Interviewer: The target is the transcriptional regulator SlyA from Methanobrevibacter woesei: MDNFDEKPFGALLAALKKNQHKFLNDRLKKDDLTTMQAVFLIKIHVQDCCSQKDLADYFYVNKGTVAKYLRDLEDKGFVTRERIPENRRQYKLKCTEKAIDIMATFKEINEEWEQKVGLNELGHDFVEKFRKLTVNSVKLNEEEL

The starting binder is an antibody Fv, numbered sequentially along each chain: VH: EVQLQQSGAELVRPGALVKLSCKASGFNIRYAPIHWVKQRPEQGLELIGWILLVFDEIIYDPKFQDKASITADTSSNTAYLQLSSLTSEDTAVYYCARRKRASLAYWGQGTTLTVSS VL: DIKMTQSPSSMSASLGESVTITCKASRDISSMLSWYQQKPWKSPKTLIYYADKLADGVPSRFSGSGSGQDYSLTISSLESDDTATYYCLQGYDPQWTFGSGTKLELK

The two are predicted to dock like this:
């Protein structure tokens, strides 16, 4: 058992994320999907005209890694590419109807995780403070070049 | 066990409004698309639309855009179909169905709506 | 929207025969097609999903095939219980659409 009593906030955050991803990955395995792929699908679904560059920029990963994930998702029938009529050299990514079902399942598995770790018991105020830190972190990265 | 229990038959007058219900058990409707399907007497199946609460998405066939309103309530685990400005063309059986594997895998028993003057 | 042309609209066949029902989509739907059986006064029942995958509990004498725009449902060794109306459904785009149906009667 790891000793978390003296770990700084950043180490706790990394450990929490790592253990969340293990829980989610274990439950997505039957759908032949990883947590990171599910997060990619959700981003593609909610962003109008999502591109590979948008994914690379959003997740802070190189284009080669994004291309590898997208190729696998396309092969599994979760994502398609459509040429943009106004700019034939560009593609937009689109989730298939098959992906809709799996994204809904992912959201359900994540809610189960949140309940089991006791997030709901910590209440709205905890989540709001966490949201404030998140927004500040995004702004800090966007304001620095 | 997945089940969809629909509300009972309705007899209504032209111009009225009706709200049909579809209560789900064995799954949480927030995380599954629920479709509504119309079937007029001796006619085929027509998709009205579907709702997926977790993404706040509602899709209508354009034919039903001004006729139908699809809602759902997670606290009662129930989906609803509201039909307005009823005419004889709305006399039909209405089904709800749960999507799985890009198909309508589970069906309710249907609700018969009769619009009579 | 995507139009589904289902044929024939009706057919008669004898016990033990094999029949094929077809659906043609107005565009490539990438095998996002399902087949349904409906008996009078009953809810539809799923037969096939993803064009060729047999739904749970469906007898193997039902089979689906096709790709692109052209899809088929084959019922081999017809039984009296197969008297029903059959529908295809495309699920390629968010606005799903049914075929017009095929009424199958046994002689």
């Amino acid at each position: 058992m790891d000793n978390f009593d003296e770990k700084p906030f950043g180490a706790l955050l990394a450990a929490l994320k790592k253990n969340q991803h293990k829980f989610l990955n274990d439950r997505l395995k039957k759908d032949d999907l990883t947590t990171m792929q599910a997060v990619f699908l959700i981003k593609i679904h909610v962003q109008d005209c999502c591109s590979q560059k948008d994914l690379a920029d959003y997740f802070y990963v190189n284009k080669g890694t994004v291309a590898k994930y997208l190729r696998d998702l396309e092969d599994k029938g979760f994502v398609t590419r459509e040429r943009i009529p106004e700019n034939r050299r560009q593609y937009k990514l689109k989730c298939t109807e098959k992906a809709i079902d799996i994204m809904a399942t992912f959201k359900e598995i994540n809610e189960e995780w949140e309940q089991k770790v006791g997030l709901n018991e910590l209440g709205h105020d905890f989540v709001e403070k966490f949201r404030k830190l998140t927004v500040n972190s995004v702004k800090l990265n966007e304001e620095e070049l | 066990e997945v089940q969809l229990q629909q509300s009972g038959a309705e007899l209504v007058r032209p111009g009225a409004l009706v709200k049909l219900s579809c209560k789900a058990s064995g799954f949480n409707i927030r995380y599954a698309p629920i479709h509504w399907v119309k079937q007029r007497p001796e006619q085929g199946l027509e998709l009205i639309g579907w709702i997926l609460l977790v993404f706040d998405e509602i899709i209508y066939d354009p034919k039903f855009q001004d006729k139908a309103s699809i809602t759902a309530d997670t606290s009662s685990n129930t989906a609803y179909l509201q039909l307005s400005s009823l005419t004889s063309e709305d006399t039909a059986v209405y089904y709800c169905a749960r999507r799985k594997r890009a198909s309508l895998a589970y069906w309710g028993q249907g609700t018969t709506l009769t619009v009579s003057s | 929207d995507i139009k589904m042309t289902q044929s024939p609209s009706s057919m008669s066949a004898s016990l033990g025969e094999s029949v094929t029902i077809t659906c043609k989509a107005s565009r490539d739907i990438s095998s996002m097609l399902s087949w349904y059986q409906q008996k009078p006064w009953k809810s539809p029942k799923t037969l096939i999903y993803y064009a060729d995958k047999l739904a749970d509990g469906v007898p193997s004498r039902f089979s689906g095939s096709g790709s692109g725009q052209d899809y088929s449902l084959t019922i081999s060794s017809l039984e009296s219980d197969d008297t029903a109306t059959y529908y295809c459904l495309q699920g390629y785009d968010p606005q799903w659409t049914f075929g017009s149906g095929t009424k199958l009667e046994l002689k």

Where do they meet?

Designer: Mainly along the target's helical stretch from E97 to E111, with H45 and the strand residues T80, E82 and K94 nearby. The stretch mixes charged side chains with nonpolar I100, M103 and A104. All structures and binding effects here are computed, not measured.

Interviewer: What happens in the first round, with heavy-chain L52F and F55W?

Designer: They are expected to reduce affinity sharply. Heavy-chain L52 originally rests on target A104, and F55 on target H45, M103 and K107. The mutant cannot be placed reliably, so its contacts are unknown. Two larger side chains may crowd this surface.

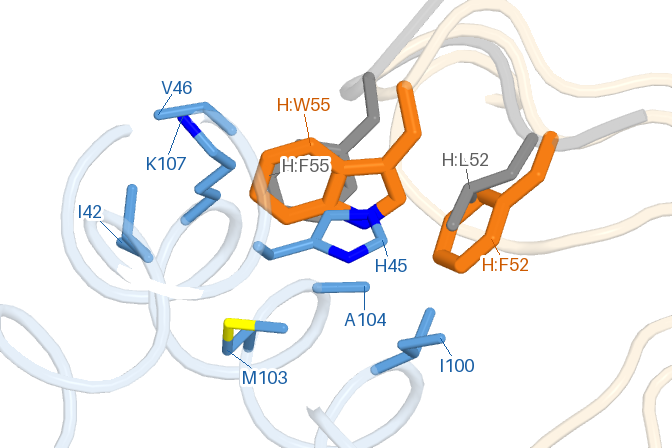
Heavy-chain L52F and F55W near target H45, M103, A104 and K107, with old side chains gray, new ones orange and target residues blue. Here and below, any dashes link polar atoms that lie close in one sampled model; the text counts only contacts that most of the models share.

Interviewer: And light-chain Y92I, D93Y and P94G, in CDR-L3?

Designer: The predicted effect is positive, making this the best design so far. All three original residues only graze target E97, as G94 still does. Light-chain I92 now lies against target T96 and forms a backbone-to-backbone hydrogen bond with E97. Light-chain Y93 hydrogen-bonds to target T80 and leans on K94. This wider footprint probably helps, though the mutations share the credit.

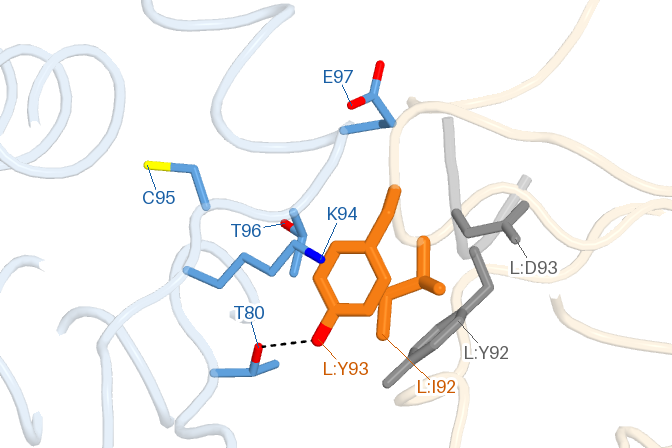
Light-chain Y92I and D93Y beside target T80, K94, T96 and E97.

Interviewer: What about adding light-chain S30T and W96H?

Designer: The pair is expected to enhance affinity and is carried forward. Light-chain position 30 hardly reaches target T80 either way. Light-chain W96, by now only resting against target E97, gives way to a histidine that also hydrogen-bonds to it. A compact polar ring plausibly suits that carboxylate, although its contribution isn't isolated.

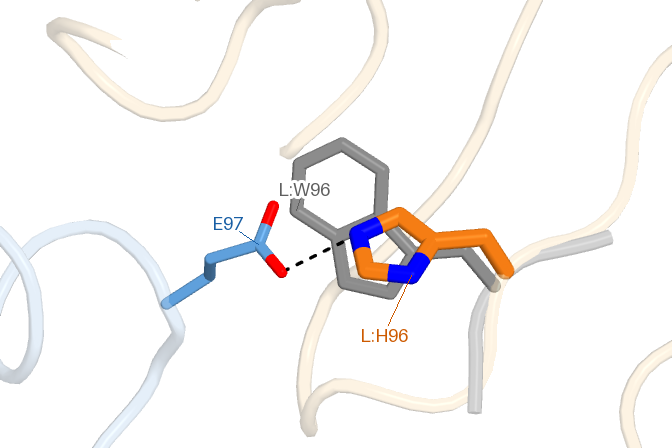
Light-chain W96H beside target E97.

Interviewer: Next come heavy-chain Y31F and K100I, with light-chain I92F.

Designer: Their predicted effect is negative. In CDR-H1, F31 keeps the packing against target K107, E108 and E111, but lacks the hydroxyl that bonded to E111. Heavy-chain position 100 stays peripheral. Light-chain F92 keeps its contacts and adds target T80, while light-chain Y93 loses its hydrogen bond there. Either lost bond could matter.

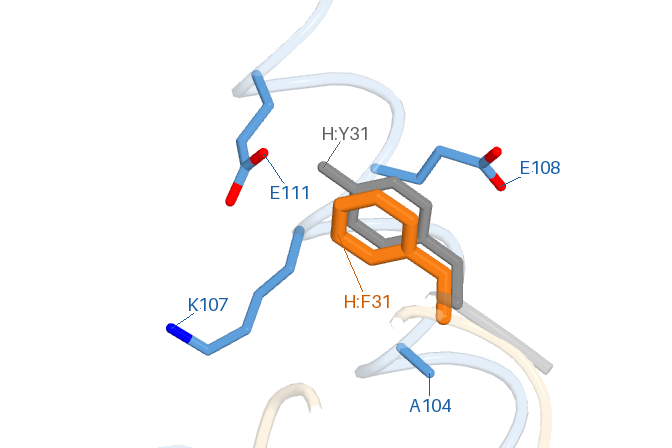
Heavy-chain Y31F near target K107, E108 and E111.

Interviewer: How do heavy-chain F55I and light-chain G91S fare?

Designer: Predicted affinity is essentially unchanged, so the best design so far stands. Heavy-chain F55 touches target H45, M103, A104 and K107, whereas the smaller isoleucine retains only K107. Light-chain position 91 remains marginal. A new salt bridge from heavy-chain R30 to target E111 may offset the lost packing.

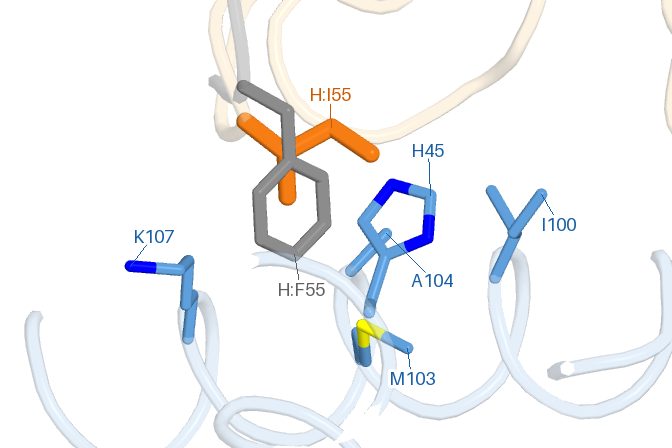
Heavy-chain F55I near target H45, M103, A104 and K107.

Interviewer: What about heavy-chain Y31F and A102L, with light-chain Y93N?

Designer: A large drop in affinity is expected. Heavy-chain F31 again lacks the bond to target E111. The shorter light-chain N93 gives up target T80, K94 and C95. Heavy-chain L102 keeps its backbone bond to target D101 and adds packing on K98, but that apparently cannot make up for losses at both ends of the site.

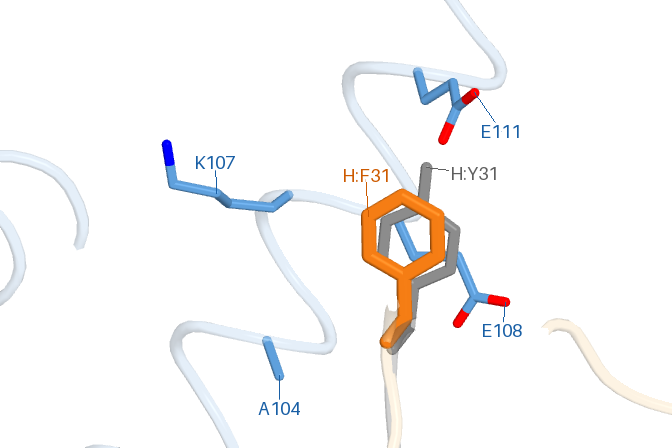
Heavy-chain Y31F beside target K107, E108 and E111.

Interviewer: And heavy-chain F55I and L104P, with light-chain G91S?

Designer: This combination is expected to enhance affinity and becomes the best design so far. Heavy-chain I55 again keeps only target K107, light-chain S91 stays marginal, and heavy-chain R30 pairs with target E111. Since the other two mutations were neutral together, L104P makes the difference in this background. Yet neither leucine nor proline there holds any lasting target contact. Proline may reshape or stiffen CDR-H3, and heavy-chain W50 now settles against target E97 and I100.

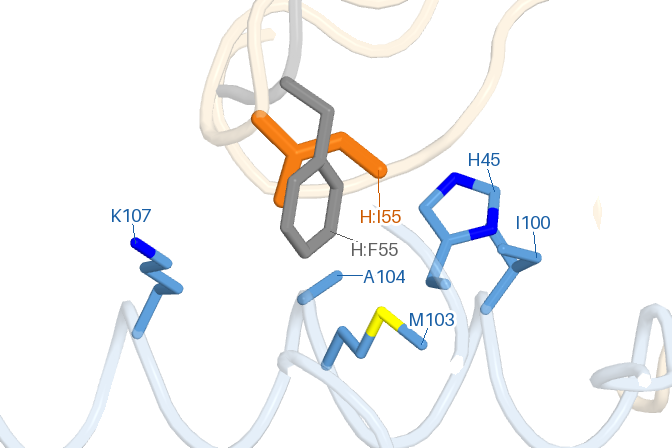
Heavy-chain F55I with target H45, I100, M103, A104 and K107.

Interviewer: What follows from heavy-chain Y31L and P33L, plus light-chain I92Q?

Designer: The predicted effect is strongly negative, and no dependable complex emerges. Leucine cannot reproduce the bond from heavy-chain Y31 to target E111. Heavy-chain P33 only skims target D101 but may support its loop's shape, and light-chain I92 had rested on target T96. The cause remains unresolved.

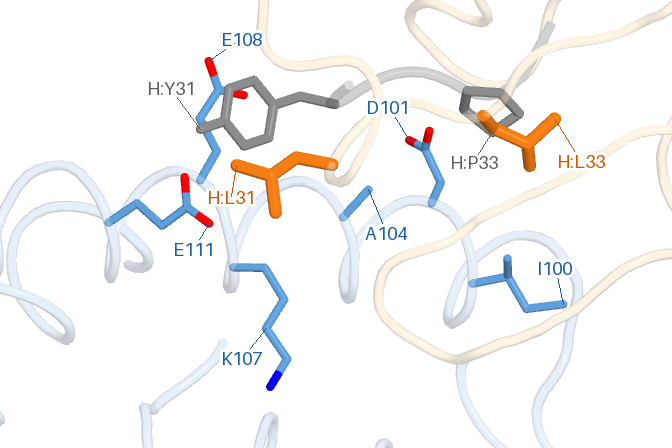
Heavy-chain Y31L and P33L near target D101, E108 and E111.

Interviewer: Then heavy-chain E57R and K100L, with light-chain Y93A?

Designer: These are expected to reduce affinity greatly. Heavy-chain E57 hydrogen-bonds to target H45, while arginine merely lies against it. Heavy-chain position 100 still scarcely meets target D101. Light-chain Y93 by now bonds to target T80 and E82 and covers K94, C95 and T96, and alanine loses nearly all of that. Both sets of lost contacts probably count.

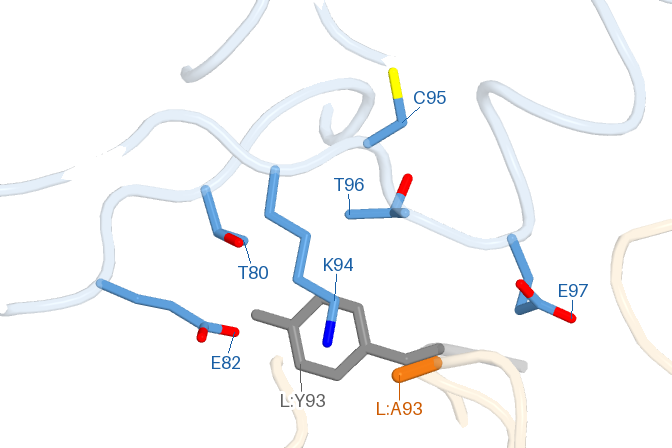
Light-chain Y93A near target T80, E82, K94, C95 and T96.

Interviewer: How about light-chain M32Q, Y50F and Y93L?

Designer: Here the predicted effect is negative. Light-chain Q32 trades methionine's packing on target E97 and K98 for a hydrogen bond to the backbone of target G77. Light-chain F50 keeps its contact with target K98. Light-chain L93 only brushes the surface tyrosine covered and loses both hydrogen bonds, suggesting that hydrophobic bulk alone is insufficient.

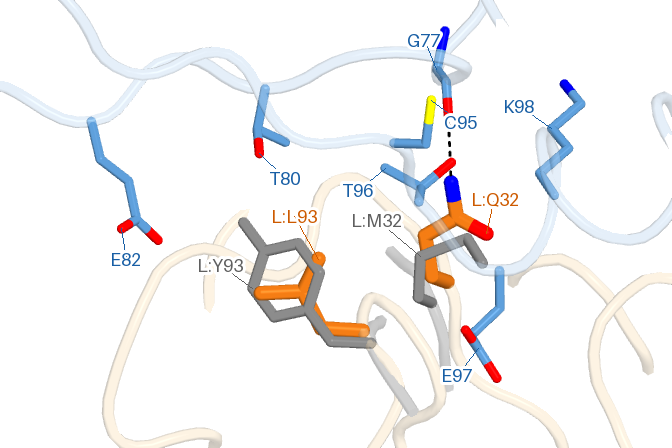
Light-chain M32Q and Y93L near target G77, T80, E82, E97 and K98.

Interviewer: And heavy-chain R30K, Y31M and R101F?

Designer: Expected affinity falls. Heavy-chain K30 preserves the salt bridge to target E111, and position 101 hardly meets target D101 either way. Heavy-chain M31 still touches target E108 but loses both the packing and the hydrogen bond with E111, the most visible explanation. Removing a positive charge near target D101 might also cost something.

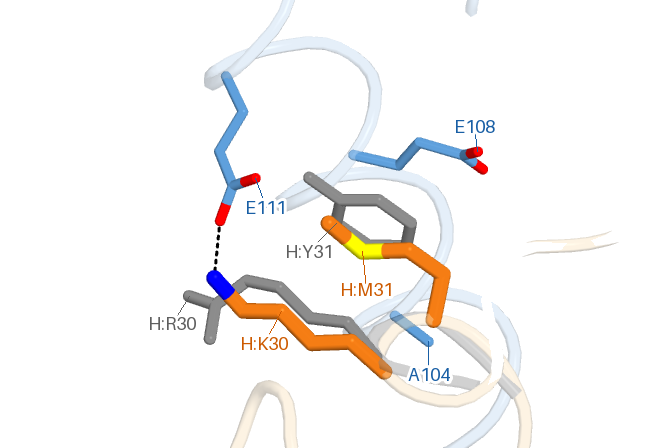
Heavy-chain R30K and Y31M beside target E108 and E111.

Interviewer: What do heavy-chain P33Y and light-chain Y93H do?

Designer: They are expected to reduce affinity severely, and the binder's position becomes too uncertain to read contacts. Histidine may be too short to replace light-chain Y93 at target T80 and E82, or a bulky tyrosine may disturb CDR-H1 near target D101.

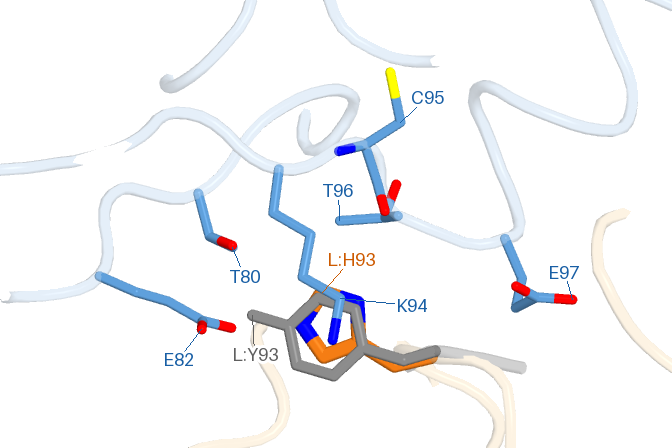
Light-chain Y93H near target T80, E82 and K94.

Interviewer: What of light-chain M32Y, S91G and Y93T?

Designer: The predicted effect is markedly negative. Light-chain Y32 keeps target K98, leaves E97, and gains hydrogen bonds to target T96 and the G77 backbone. Light-chain position 91 stays marginal. However, light-chain T93 loses the contacts with the target's strands, and light-chain H96 its bond to target E97. The new bonds seem not to compensate.

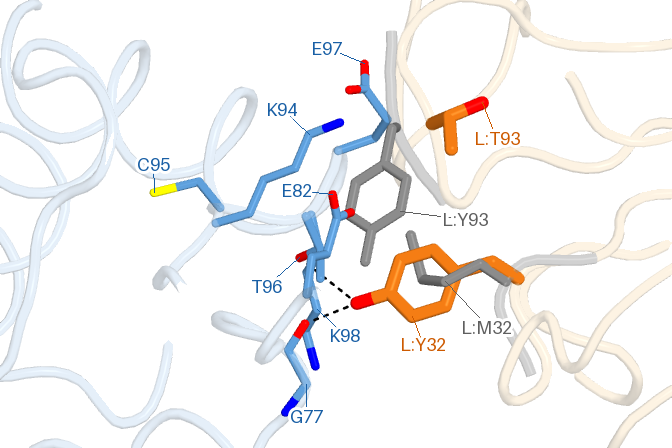
Light-chain M32Y and Y93T near target G77, E82, K94, T96 and K98.

Interviewer: And heavy-chain Y31H with R99K?

Designer: Predicted affinity drops steeply. Heavy-chain H31 keeps the hydrogen bond to target E111, though it no longer packs against it, and heavy-chain K99 retains arginine's salt bridges to target E97 and D101. Heavy-chain W50 slips off target E97, and light-chain Y50 off target K98. These modest changes don't fully explain so large a loss.

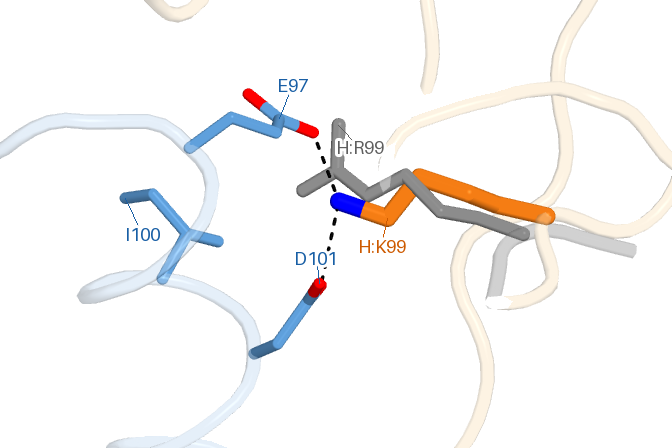
Heavy-chain R99K near target E97, I100 and D101.

Interviewer: Which design comes out best overall?

Designer: The one from round seven, with heavy-chain F55I and L104P and light-chain S30T, G91S, Y92I, D93Y, P94G and W96H. It has a confidently modelled interface and is expected to enhance affinity greatly over the start.

Its sequence is: VH: EVQLQQSGAELVRPGALVKLSCKASGFNIRYAPIHWVKQRPEQGLELIGWILLVIDEIIYDPKFQDKASITADTSSNTAYLQLSSLTSEDTAVYYCARRKRASPAYWGQGTTLTVSS VL: DIKMTQSPSSMSASLGESVTITCKASRDITSMLSWYQQKPWKSPKTLIYYADKLADGVPSRFSGSGSGQDYSLTISSLESDDTATYYCLQSIYGQHTFGSGTKLELK

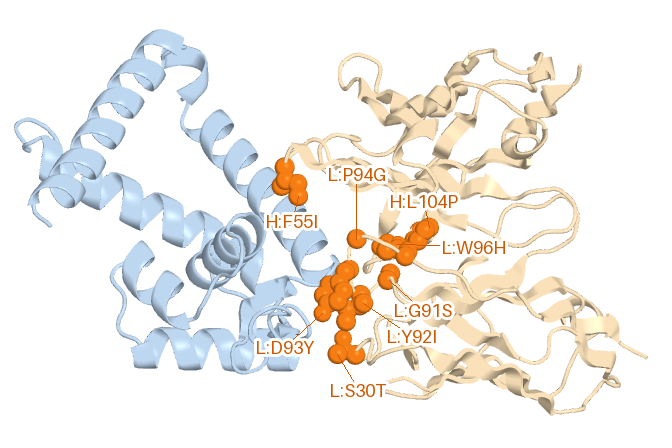
The final complex, with the target pale blue, the binder pale orange and side chains that differ from the start as orange spheres.

Interviewer: So what does this target want from a binder?

Designer: The predictions favor positive and hydrogen-bonding groups around target E97 and D101, supplied by heavy-chain R99, light-chain H96, and the backbones of heavy-chain A102 and light-chain I92. They also favor a tyrosine at each end: heavy-chain Y31 at target E111, alongside R30, and light-chain Y93 at target T80 and E82. Every round replacing either tyrosine fares worse, though always with other mutations present.

Nonpolar contacts fill the space between, with heavy-chain W50 on target I100, heavy-chain L52, V54 and I55 along target A104 and K107, and light-chain M32 and Y50 on target K98. Heavy-chain E57 offers target H45 a hydrogen-bond partner, and proline at heavy-chain 104 appears to help indirectly.

The predictions argue against enlarging heavy-chain 52 and 55 together, and suggest caution in replacing heavy-chain P33 or E57. Even substitutions that preserve charge or a hydrogen bond, such as heavy-chain R99K with Y31H, should not be assumed harmless.